Student: The target is a Fur family transcriptional regulator from Sneathia sanguinegens.
Target sequence: MKAKDILIENNIKLSIQRVEILNYLLLAKNHPSVDTIYLSLSNKIPTLSKTTIYNTLKLFVKKGIVNEIAIEGKEVRYDALPQPHGHFKCLNCNKICDFDFDIKGINIKILENIKIDTVQFYIKGLCEKCTGGK
Starting binder sequence: GLDRLRDLRPTLIIRLRLAADAAERLAARIREERAQGRAASIFGLDPAVEAELTLTVRREPDPDGERATLELTLRIDSDDGPEEVRRIVRSN

Co-folded model of the target and the binder:
Amino acid sequence: MKAKDILIENNIKLSIQRVEILNYLLLAKNHPSVDTIYLSLSNKIPTLSKTTIYNTLKLFVKKGIVNEIAIEGKEVRYDALPQPHGHFKCLNCNKICDFDFDIKGINIKILENIKIDTVQFYIKGLCEKCTGGK
Amino acid sequence: GLDRLRDLRPTLIIRLRLAADAAERLAARIREERAQGRAASIFGLDPAVEAELTLTVRREPDPDGERATLELTLRIDSDDGPEEVRRIVRSN
């Protein structure tokens, strides 16, 4: 699905900045920070500011089309994958990996008669390469 | 592994957004599971995995309704725990 269509479906007024930021997230799939998006789009949109990127991403998170990946609070990263999944961050090499996550894997009885709007699951630890390949 | 890397035991975080009254009910259920020694199984881990669970409920400033964020943090406290966590990640 193209970025423009996603914005229209979610009642977000189109702008070149909004289209390009969302398009970057959909195509790059590299869990970028604001700084990464800024550097990647600076040649294409020379007037784009980090403030505009931040405000655009906040809007996208509010509308539910982008997820914040806020692990340890150091550097916020972003993801435009619409289905629920988990994020693993290696504390040594800082790489982020996606994995499938189903909220029903949590004890289903504790969720009985409870409606959940959104769920984020993340793990921080050491990847296999950083633990010596156990 | 290096001794420094051994100290970086995994932490699992689930963050839920839901109605504030539902968040308080869910938090109460989770606290009961923790009191019964079942904190690790909330995250799909073997109940024998030693871990410490903390949870917070934060109400959102929301003029249209009362929403809250419930955050669960599970800190693994055993040498066997990291492999259980990697099993979850691999199994999708």
């Amino acid at each position: 699905m193209k970025a423009k269509d996603i914005l229209i479906e979610n009642n977000i007024k189109l702008s070149i900045q909004r289209v390009e930021i969302l398009n970057y997230l959909l195509l790059a799939k590299n869990h970028p920070s604001v700084d990464t998006i800024y550097l990647s789009l600076s040649n294409k949109i020379p007037t784009l500011s980090k403030t505009t990127i931040y405000n655009t991403l906040k809007l996208f998170v509010k509308k539910g089309i982008v997820n914040e990946i806020a692990i340890e609070g150091k550097e916020v990263r972003y993801d435009a994958l619409p289905q629920p999944h988990g994020h693993f961050k290696c504390l040594n090499c800082n790489k982020i990996c996606d994995f499938d996550f189903d909220i029903k894997g949590i004890n289903i009885k504790i969720l009985e008669n409870i409606k959940i709007d959104t769920v984020q699951f993340y793990i921080k630890g050491l990847c296999e390469k950083c633990t010596g390949g156990k | 592994g290096l001794d420094r890397l051994r100290d970086l035991r995994p932490t699992l975080i689930i963050r839920l957004r839901l109605a504030a009254d539902a968040a308080e009910r869910l938090a109460a259920r989770i606290r009961e599971e923790r009191a019964q020694g079942r904190a690790a199984s909330i995250f799909g881990l073997d109940p024998a995995v030693e871990a410490e669970l903390t949870l917070t409920v934060r109400r959102e400033p929301d003029p249209d309704g009362e929403r809250a964020t419930l955050e669960l943090t599970l800190r693994i406290d055993s040498d066997d725990g990291p492999e259980e966590v990697r099993r979850i990640v691999r199994s999708n």
The structures and binding outcomes here are all computed, not measured, so experiments might show something different.

Student: The starting design is the first baseline. Is predicted binding to the target preserved, improved, or reduced following L8Y/L12Y/L26W/N92Y?

Tutor: Reduced, by prediction, so the baseline stays. On the binder's second helix, L26 packs against target I110, L111 and I114; W26 loses I110 and reaches I116. On the first strand, Y12 keeps L12's contacts with target F121 and I123. In the loops, Y8 trades target L126 for K124 and G125, and Y92 leaves D100 for C97 and D98. Tryptophan's bulk may fit poorly in the space leucine filled, but four edits came together and none can be singled out.

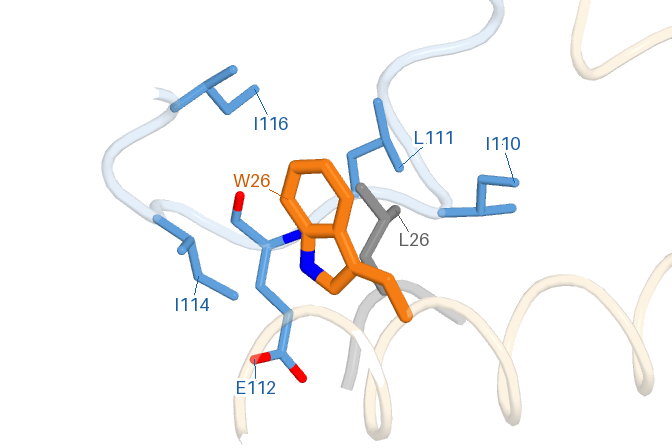
L26W, with the old side chain in gray, the new one in orange and target residues I110, L111, E112, I114 and I116 in blue. Here and below, any dashes link polar atoms that lie close in one sampled model; some don't hold up in repeat predictions, and the text doesn't count them.

Student: Is the effect of R17H/I42L on predicted affinity positive, negative, or null?

Tutor: Null, as modelled, and the baseline stays. R17, on the first strand, forms a salt bridge with target D117, and its backbone hydrogen-bonds with D117 and T118. H17 loses the salt bridge but keeps the backbone bonds and packs against T118. L42, on the third helix, stays only loosely near target I106 and I110, as I42 was. The strand pairing probably matters more here than the charge.

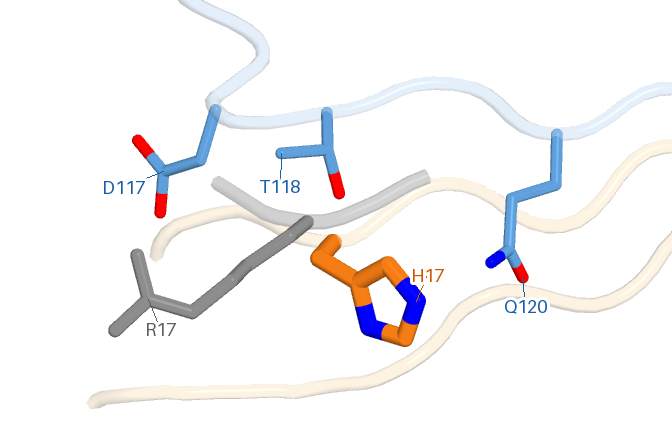
R17H, shown with target residues D117, T118 and Q120.

Student: Up, down, or flat: predicted binding after R9P/R17Q?

Tutor: Flat, on the model's ranking, so neither edit is carried forward. Q17 again gives up the salt bridge to target D117 while the backbone bonds to D117 and T118 remain. In the loop before the strand, R9 was only grazing target K124, and P9 touches nothing steadily. An uncharged side chain at 17 seems tolerable while the backbone pairing holds.

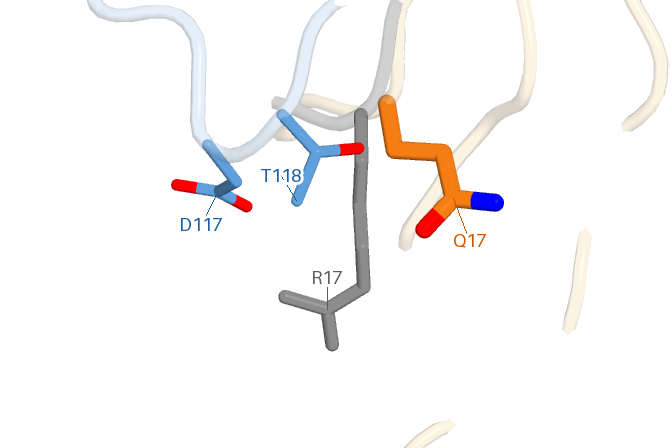
R17Q, shown with target residues D117 and T118.

Student: Is predicted binding preserved, improved, or reduced following I14L/P82N?

Tutor: Improved, by prediction, and both edits join the baseline. On the first strand, I14 packs against target F121; L14 keeps that contact and adds I106. On the fourth helix, P82 has no steady contact, whereas the side chain of N82 hydrogen-bonds to the backbone of target L126 and packs on it. Both changes add contacts, a plausible reason for the gain, though the design can't divide the credit between them.

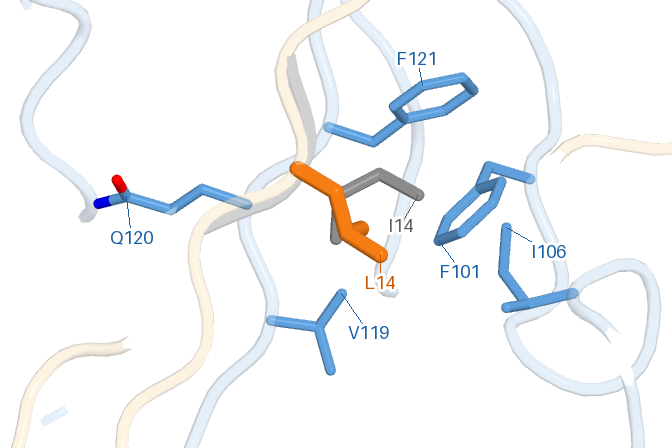
I14L, shown with target residues F101, I106, V119, Q120 and F121.

Student: On that new baseline, is the effect of A22F/R25F/R29F/N82I on predicted affinity positive, negative, or null?

Tutor: Negative, and strongly so in the predictions; the baseline stays. The model no longer places the binder confidently, so there are no new contacts to read. In the baseline, R29 on the second helix hydrogen-bonds through its side chain to the backbone of target I110 and E112, and N82 does the same to L126. Phenylalanine and isoleucine side chains can't make those bonds, and three added aromatics may also crowd the helix. The edits' separate effects are unknown.

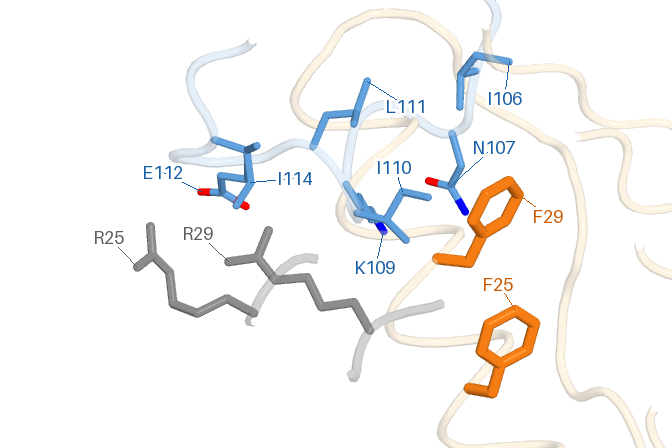
R29F and R25F laid onto the earlier design's pose, with target residues I106, N107, K109, I110, L111, E112 and I114.

Student: Up, down, or flat: predicted binding after L18H/L26A?

Tutor: Down, by a large computed margin, and the baseline stays. Confidence in the docked arrangement is lost again. L26 had packed on target I110, L111 and I114, while L18, on the first strand, lay close to I114, K115, I116 and D117 without firm contact. Alanine offers far less greasy surface than leucine, and histidine is more polar, so a weakened hydrophobic contact is a reasonable inference for the pair.

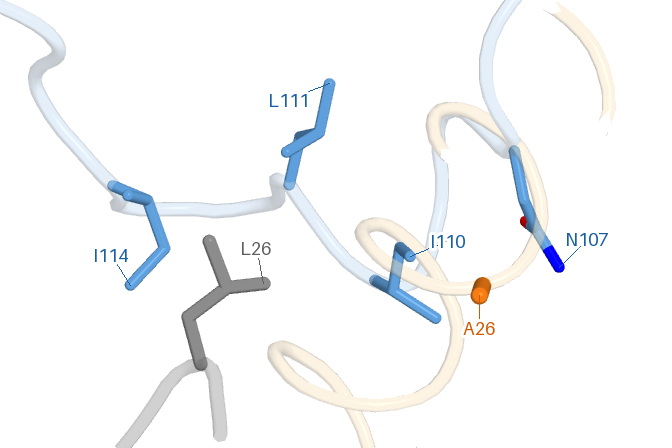
L26A laid onto the earlier design's pose, with target residues N107, I110, L111 and I114.

Student: Is predicted binding preserved, improved, or reduced following L14Y/R15Y/L16I/E33L?

Tutor: Reduced, and far below the baseline in the predictions, so nothing is kept. The model gives no trustworthy placement. Three edits fall side by side on the first strand: L14 had packed on target I106 and F121, R15 had hydrogen-bonded to Q120 and Y122, and L16 had packed on I116 and V119. E33, on the second helix, had packed on I110. Two bulky tyrosines may not fit where L14 and R15 sat, but the cause can't be assigned to one edit.

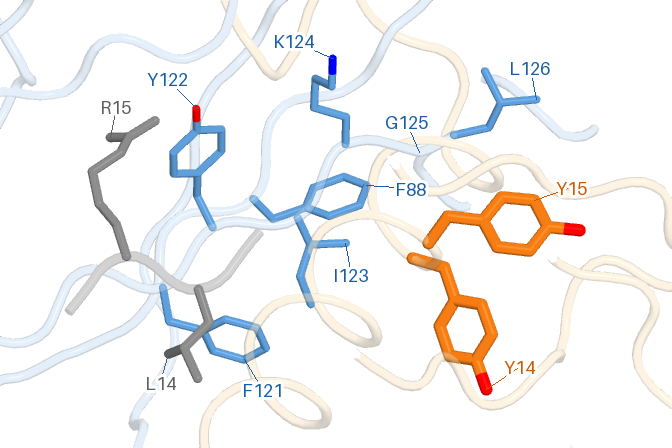
R15Y and L14Y laid onto the earlier design's pose, with target residues F88, F121, Y122, I123, K124, G125 and L126.

Student: Is the effect of F43S/I88K on predicted affinity positive, negative, or null?

Tutor: Negative, as modelled, and the baseline stays. F43, on the third helix, packs against target F121; the small, polar S43 only brushes G105. I88, on the fourth helix, packs on target I123; the charged K88 merely comes near F99. N82's contacts with target L126 vanish too. Losing two hydrophobic contacts probably costs binding, although the edits weren't separated.

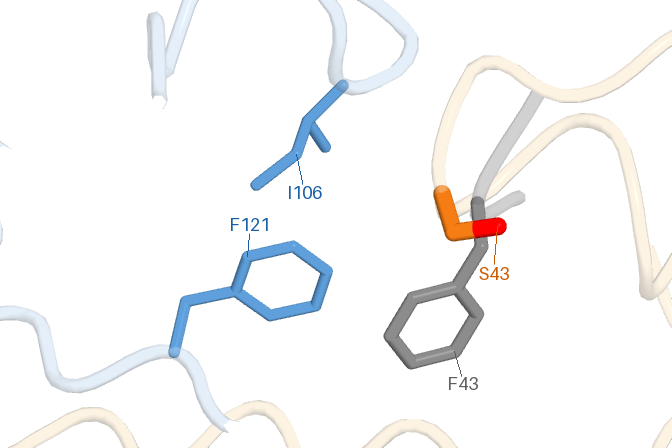
F43S, shown with target residues I106 and F121.

Student: Up, down, or flat: predicted binding after L2F/I13L?

Tutor: Flat, in the model's estimate, so the baseline is unchanged. On the first strand, L13 keeps everything I13 had: backbone hydrogen bonding with target Y122 and packing against it. Near the start of the chain, L2 was only grazing target C130, and F2 has no steady contact. Leucine and isoleucine are close in size and greasiness, which fits the small effect.

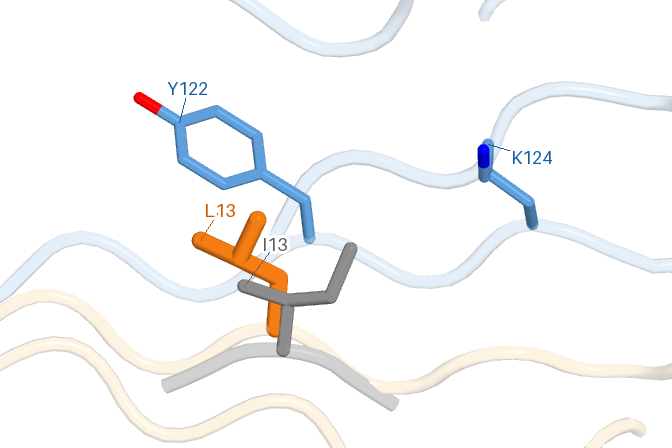
I13L, shown with target residues Y122 and K124.

Student: Is predicted binding preserved, improved, or reduced following R15Q/L18R?

Tutor: Reduced, with a large predicted loss; the baseline stays. The docked pose becomes unreliable. R15 had bonded to target Q120 through its backbone and reached Q120 and Y122 with its side chain. Glutamine is shorter and uncharged, while R18 puts a charge near target I116, where leucine had been. Either could hurt, and this design doesn't say which does.

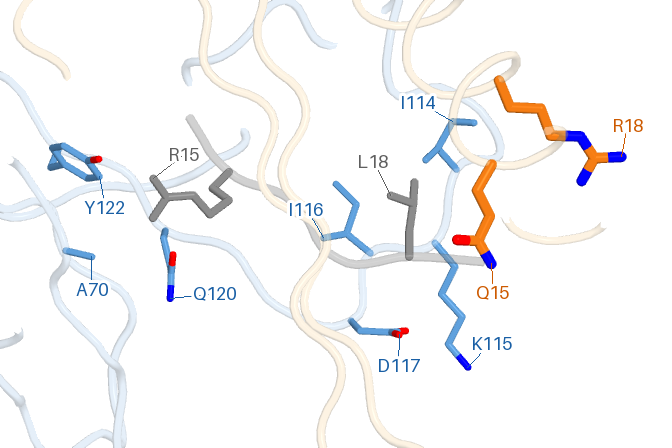
R15Q and L18R laid onto the earlier design's pose, with target residues A70, I114, K115, I116, D117, Q120 and Y122.

Student: Is the effect of R15Q/I30Y on predicted affinity positive, negative, or null?

Tutor: Negative, again by a wide predicted margin, and the baseline stays. No dependable pose emerges. R15Q returns with a different partner: I30, on the second helix, had only light contact with target I110, and Y30 is larger and more polar. The repeat raises suspicion about losing R15, but it doesn't prove the point, because R15Q has not been tried alone.

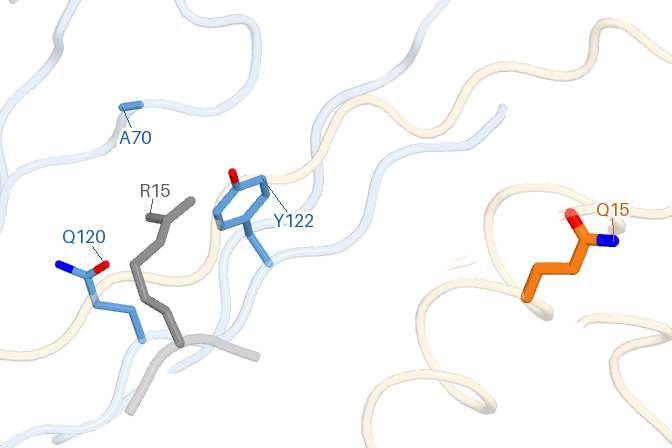
R15Q laid onto the earlier design's pose, with target residues A70, Q120 and Y122.

Student: Up, down, or flat: predicted binding after L14I/L72M/R75E/N92H?

Tutor: Flat, by prediction, and the baseline stays. I14 still packs on target I106 and F121, just as L14 does. Positions 72 and 75, on the third strand, have no steady target contact before or after. In the final loop, H92 keeps N92's packing on target D100 and adds F99. With the main contacts intact, little change is unsurprising.

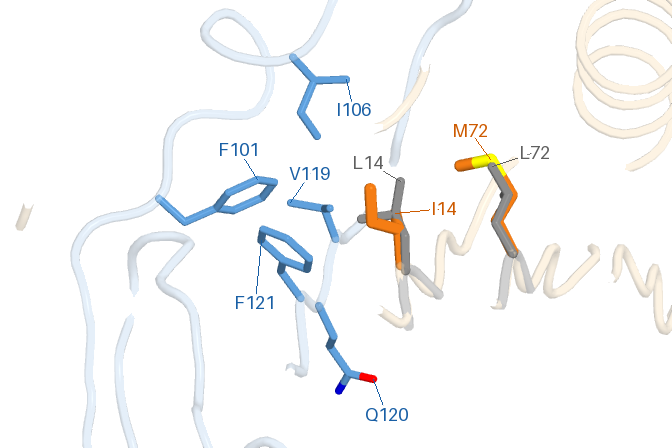
L14I and L72M, shown with target residues F101, I106, V119, Q120 and F121.

Student: Is predicted binding preserved, improved, or reduced following R17H/R25V/L26V/E33D?

Tutor: Preserved, in the model's ranking, so the baseline stays. H17 once more loses the salt bridge to target D117 but keeps the backbone bonds. On the second helix, V26 holds only L111 of L26's three contacts, while V25 gains packing on I110. D33 gives up E33's packing on I110. The new hydrophobic contact at 25 may offset some of what is lost nearby.

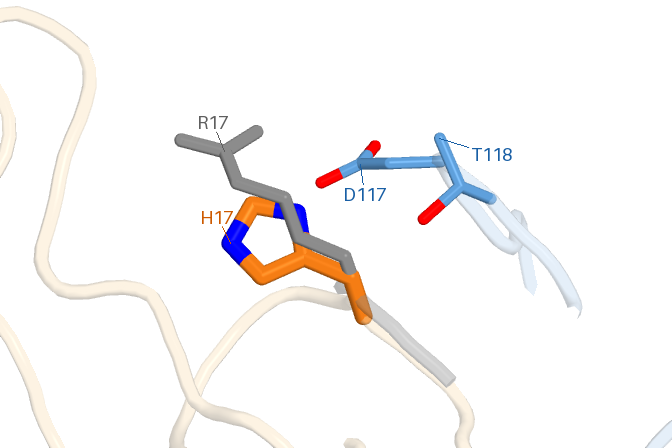
R17H, shown with target residues D117 and T118.

Student: Is the effect of R15M/L18K on predicted affinity positive, negative, or null?

Tutor: Negative, and heavily so as computed; the baseline stays. The model can't settle on a placement. Methionine is a long side chain like arginine, but it has neither the charge nor the hydrogen-bonding groups that R15 used with target Q120 and Y122. K18 puts a charge where a greasy leucine sat near I116. The two effects remain tangled.

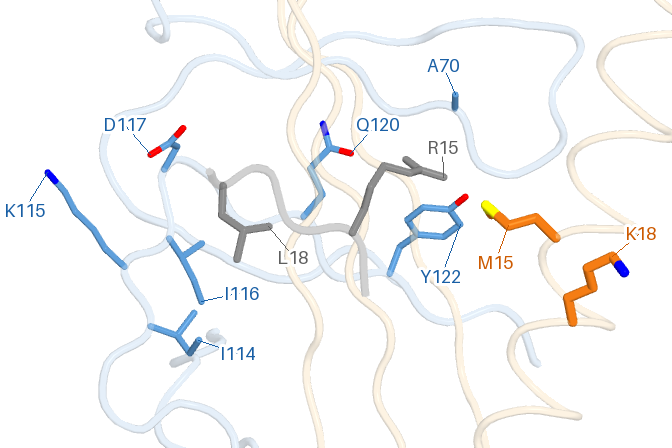
R15M and L18K laid onto the earlier design's pose, with target residues A70, I114, K115, I116, D117, Q120 and Y122.

Student: Up, down, or flat: predicted binding after L8K/R17D/R29S/R86L?

Tutor: Up, by prediction, and all four edits enter the baseline. K8 still packs on target L91. D17 keeps the backbone bonds to D117 and T118 and adds a hydrogen bond to T118. S29 loses R29's bonds to the target backbone but still packs on I110. On the fourth helix, L86 loses R86's hydrogen bonds to L126 and T131. These contacts don't clearly explain the gain, since several good ones disappear.

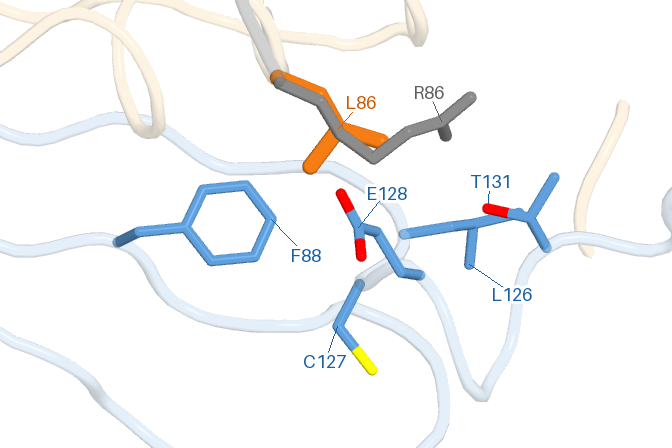
R86L, shown with target residues F88, L126, C127, E128 and T131.

Student: From this newer baseline, is predicted binding preserved, improved, or reduced following L14F/L26I?

Tutor: Reduced, very markedly in the predictions, and the baseline stays. F14 keeps L14's packing on target F101, I106 and F121, and I26 loses only I108 from L26's set. Yet the whole binder shifts, and L12 lets go of target I123. Phenylalanine's extra bulk could force that shift, but the pairing leaves this uncertain.

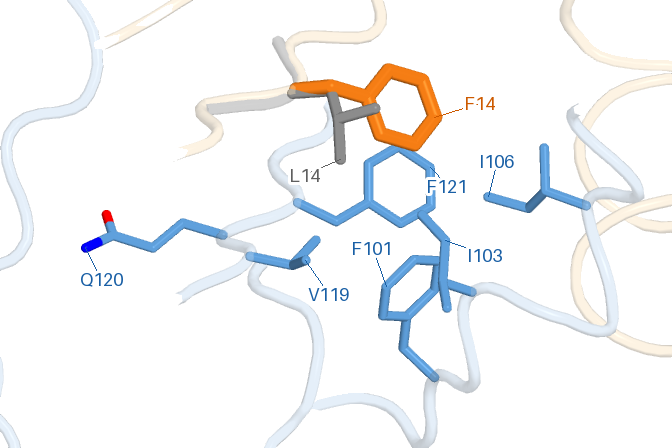
L14F, shown with target residues F101, I103, I106, V119, Q120 and F121.

Student: Is the effect of L5F/R15Y/S29T/S41T on predicted affinity positive, negative, or null?

Tutor: Negative, with another large modelled drop; the baseline stays. Y15 keeps the backbone bonds to target Q120 and packs on A70, Q120 and Y122, but the side-chain hydrogen bond to Q120 is gone. F5, on the first helix, gains F88 and I123. T29 still packs on I110, and T41 loses S41's backbone bond to N107. The binder moves as a whole, so the added contacts evidently don't compensate in the model.

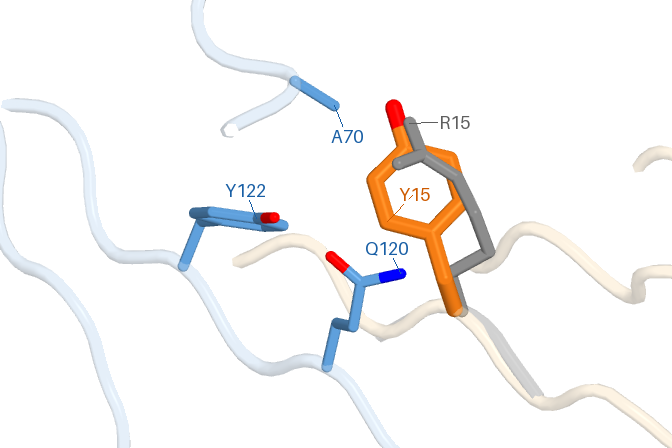
R15Y, shown with target residues A70, Q120 and Y122.

Student: Up, down, or flat: predicted binding after L5Y/L16M/L26E/V89I?

Tutor: Down, by prediction, and the baseline stays. M16 swaps target V119 for L111 while keeping I116. E26 holds I110 and I114 but loses I108 and L111; a negative charge suits that greasy patch poorly, a likely contributor. Y5 has no steady contact, and I89 keeps V89's packing on F88 and F99.

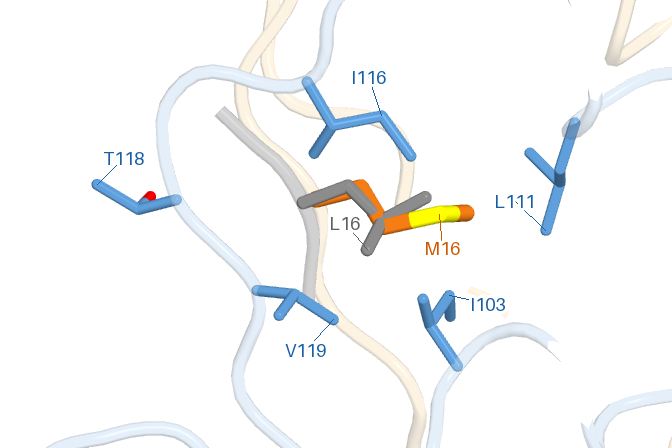
L16M, shown with target residues I103, L111, I116, T118 and V119.

Student: Which design is the overall best, then?

Tutor: The last baseline, carrying L8K/I14L/R17D/R29S/P82N/R86L. It is predicted to bind better than the starting design.
Final binder sequence: GLDRLRDKRPTLILRLDLAADAAERLAASIREERAQGRAASIFGLDPAVEAELTLTVRREPDPDGERATLELTLRIDSDDGNEEVLRIVRSN

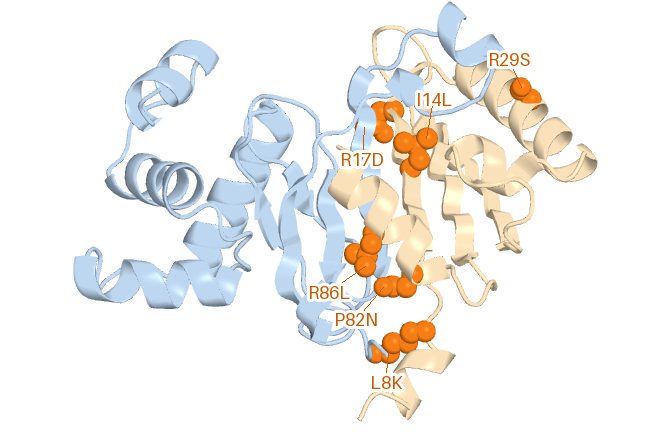
The whole final complex, with the target in pale blue, the binder in pale orange and the side chains that differ from the start as orange spheres.

Student: What does this target want from a binder?

Tutor: The predictions favor a first strand that pairs, backbone to backbone, with target residues 117 to 124. Along it, positions 12, 14, 16 and 18 face a greasy surface that includes I116, V119, F121 and I123. Leucine serves at all four; isoleucine also works at 14, while the designs with an aromatic there fall far behind. Polar or charged replacements at 18 appear only in designs that do much worse, always alongside another edit.

Keep R15. Every design that replaces it, with glutamine, methionine or tyrosine, drops sharply, though never as a lone edit. Position 17 is forgiving: histidine, glutamine and aspartate all keep the backbone pairing, so the salt bridge to target D117 looks dispensable.

On the second helix, position 26 wants a mid-sized greasy side chain against target I110, L111 and I114. Leucine is the safest choice and valine passes in one combination; tryptophan, alanine and glutamate all sit in weaker designs. Avoid loading that helix with phenylalanines. Elsewhere, F43 and I88 are worth keeping as hydrophobic contacts, and N82 is favored for its bond to the backbone of target L126. These last points rest on combined edits, so they are leanings, not rules.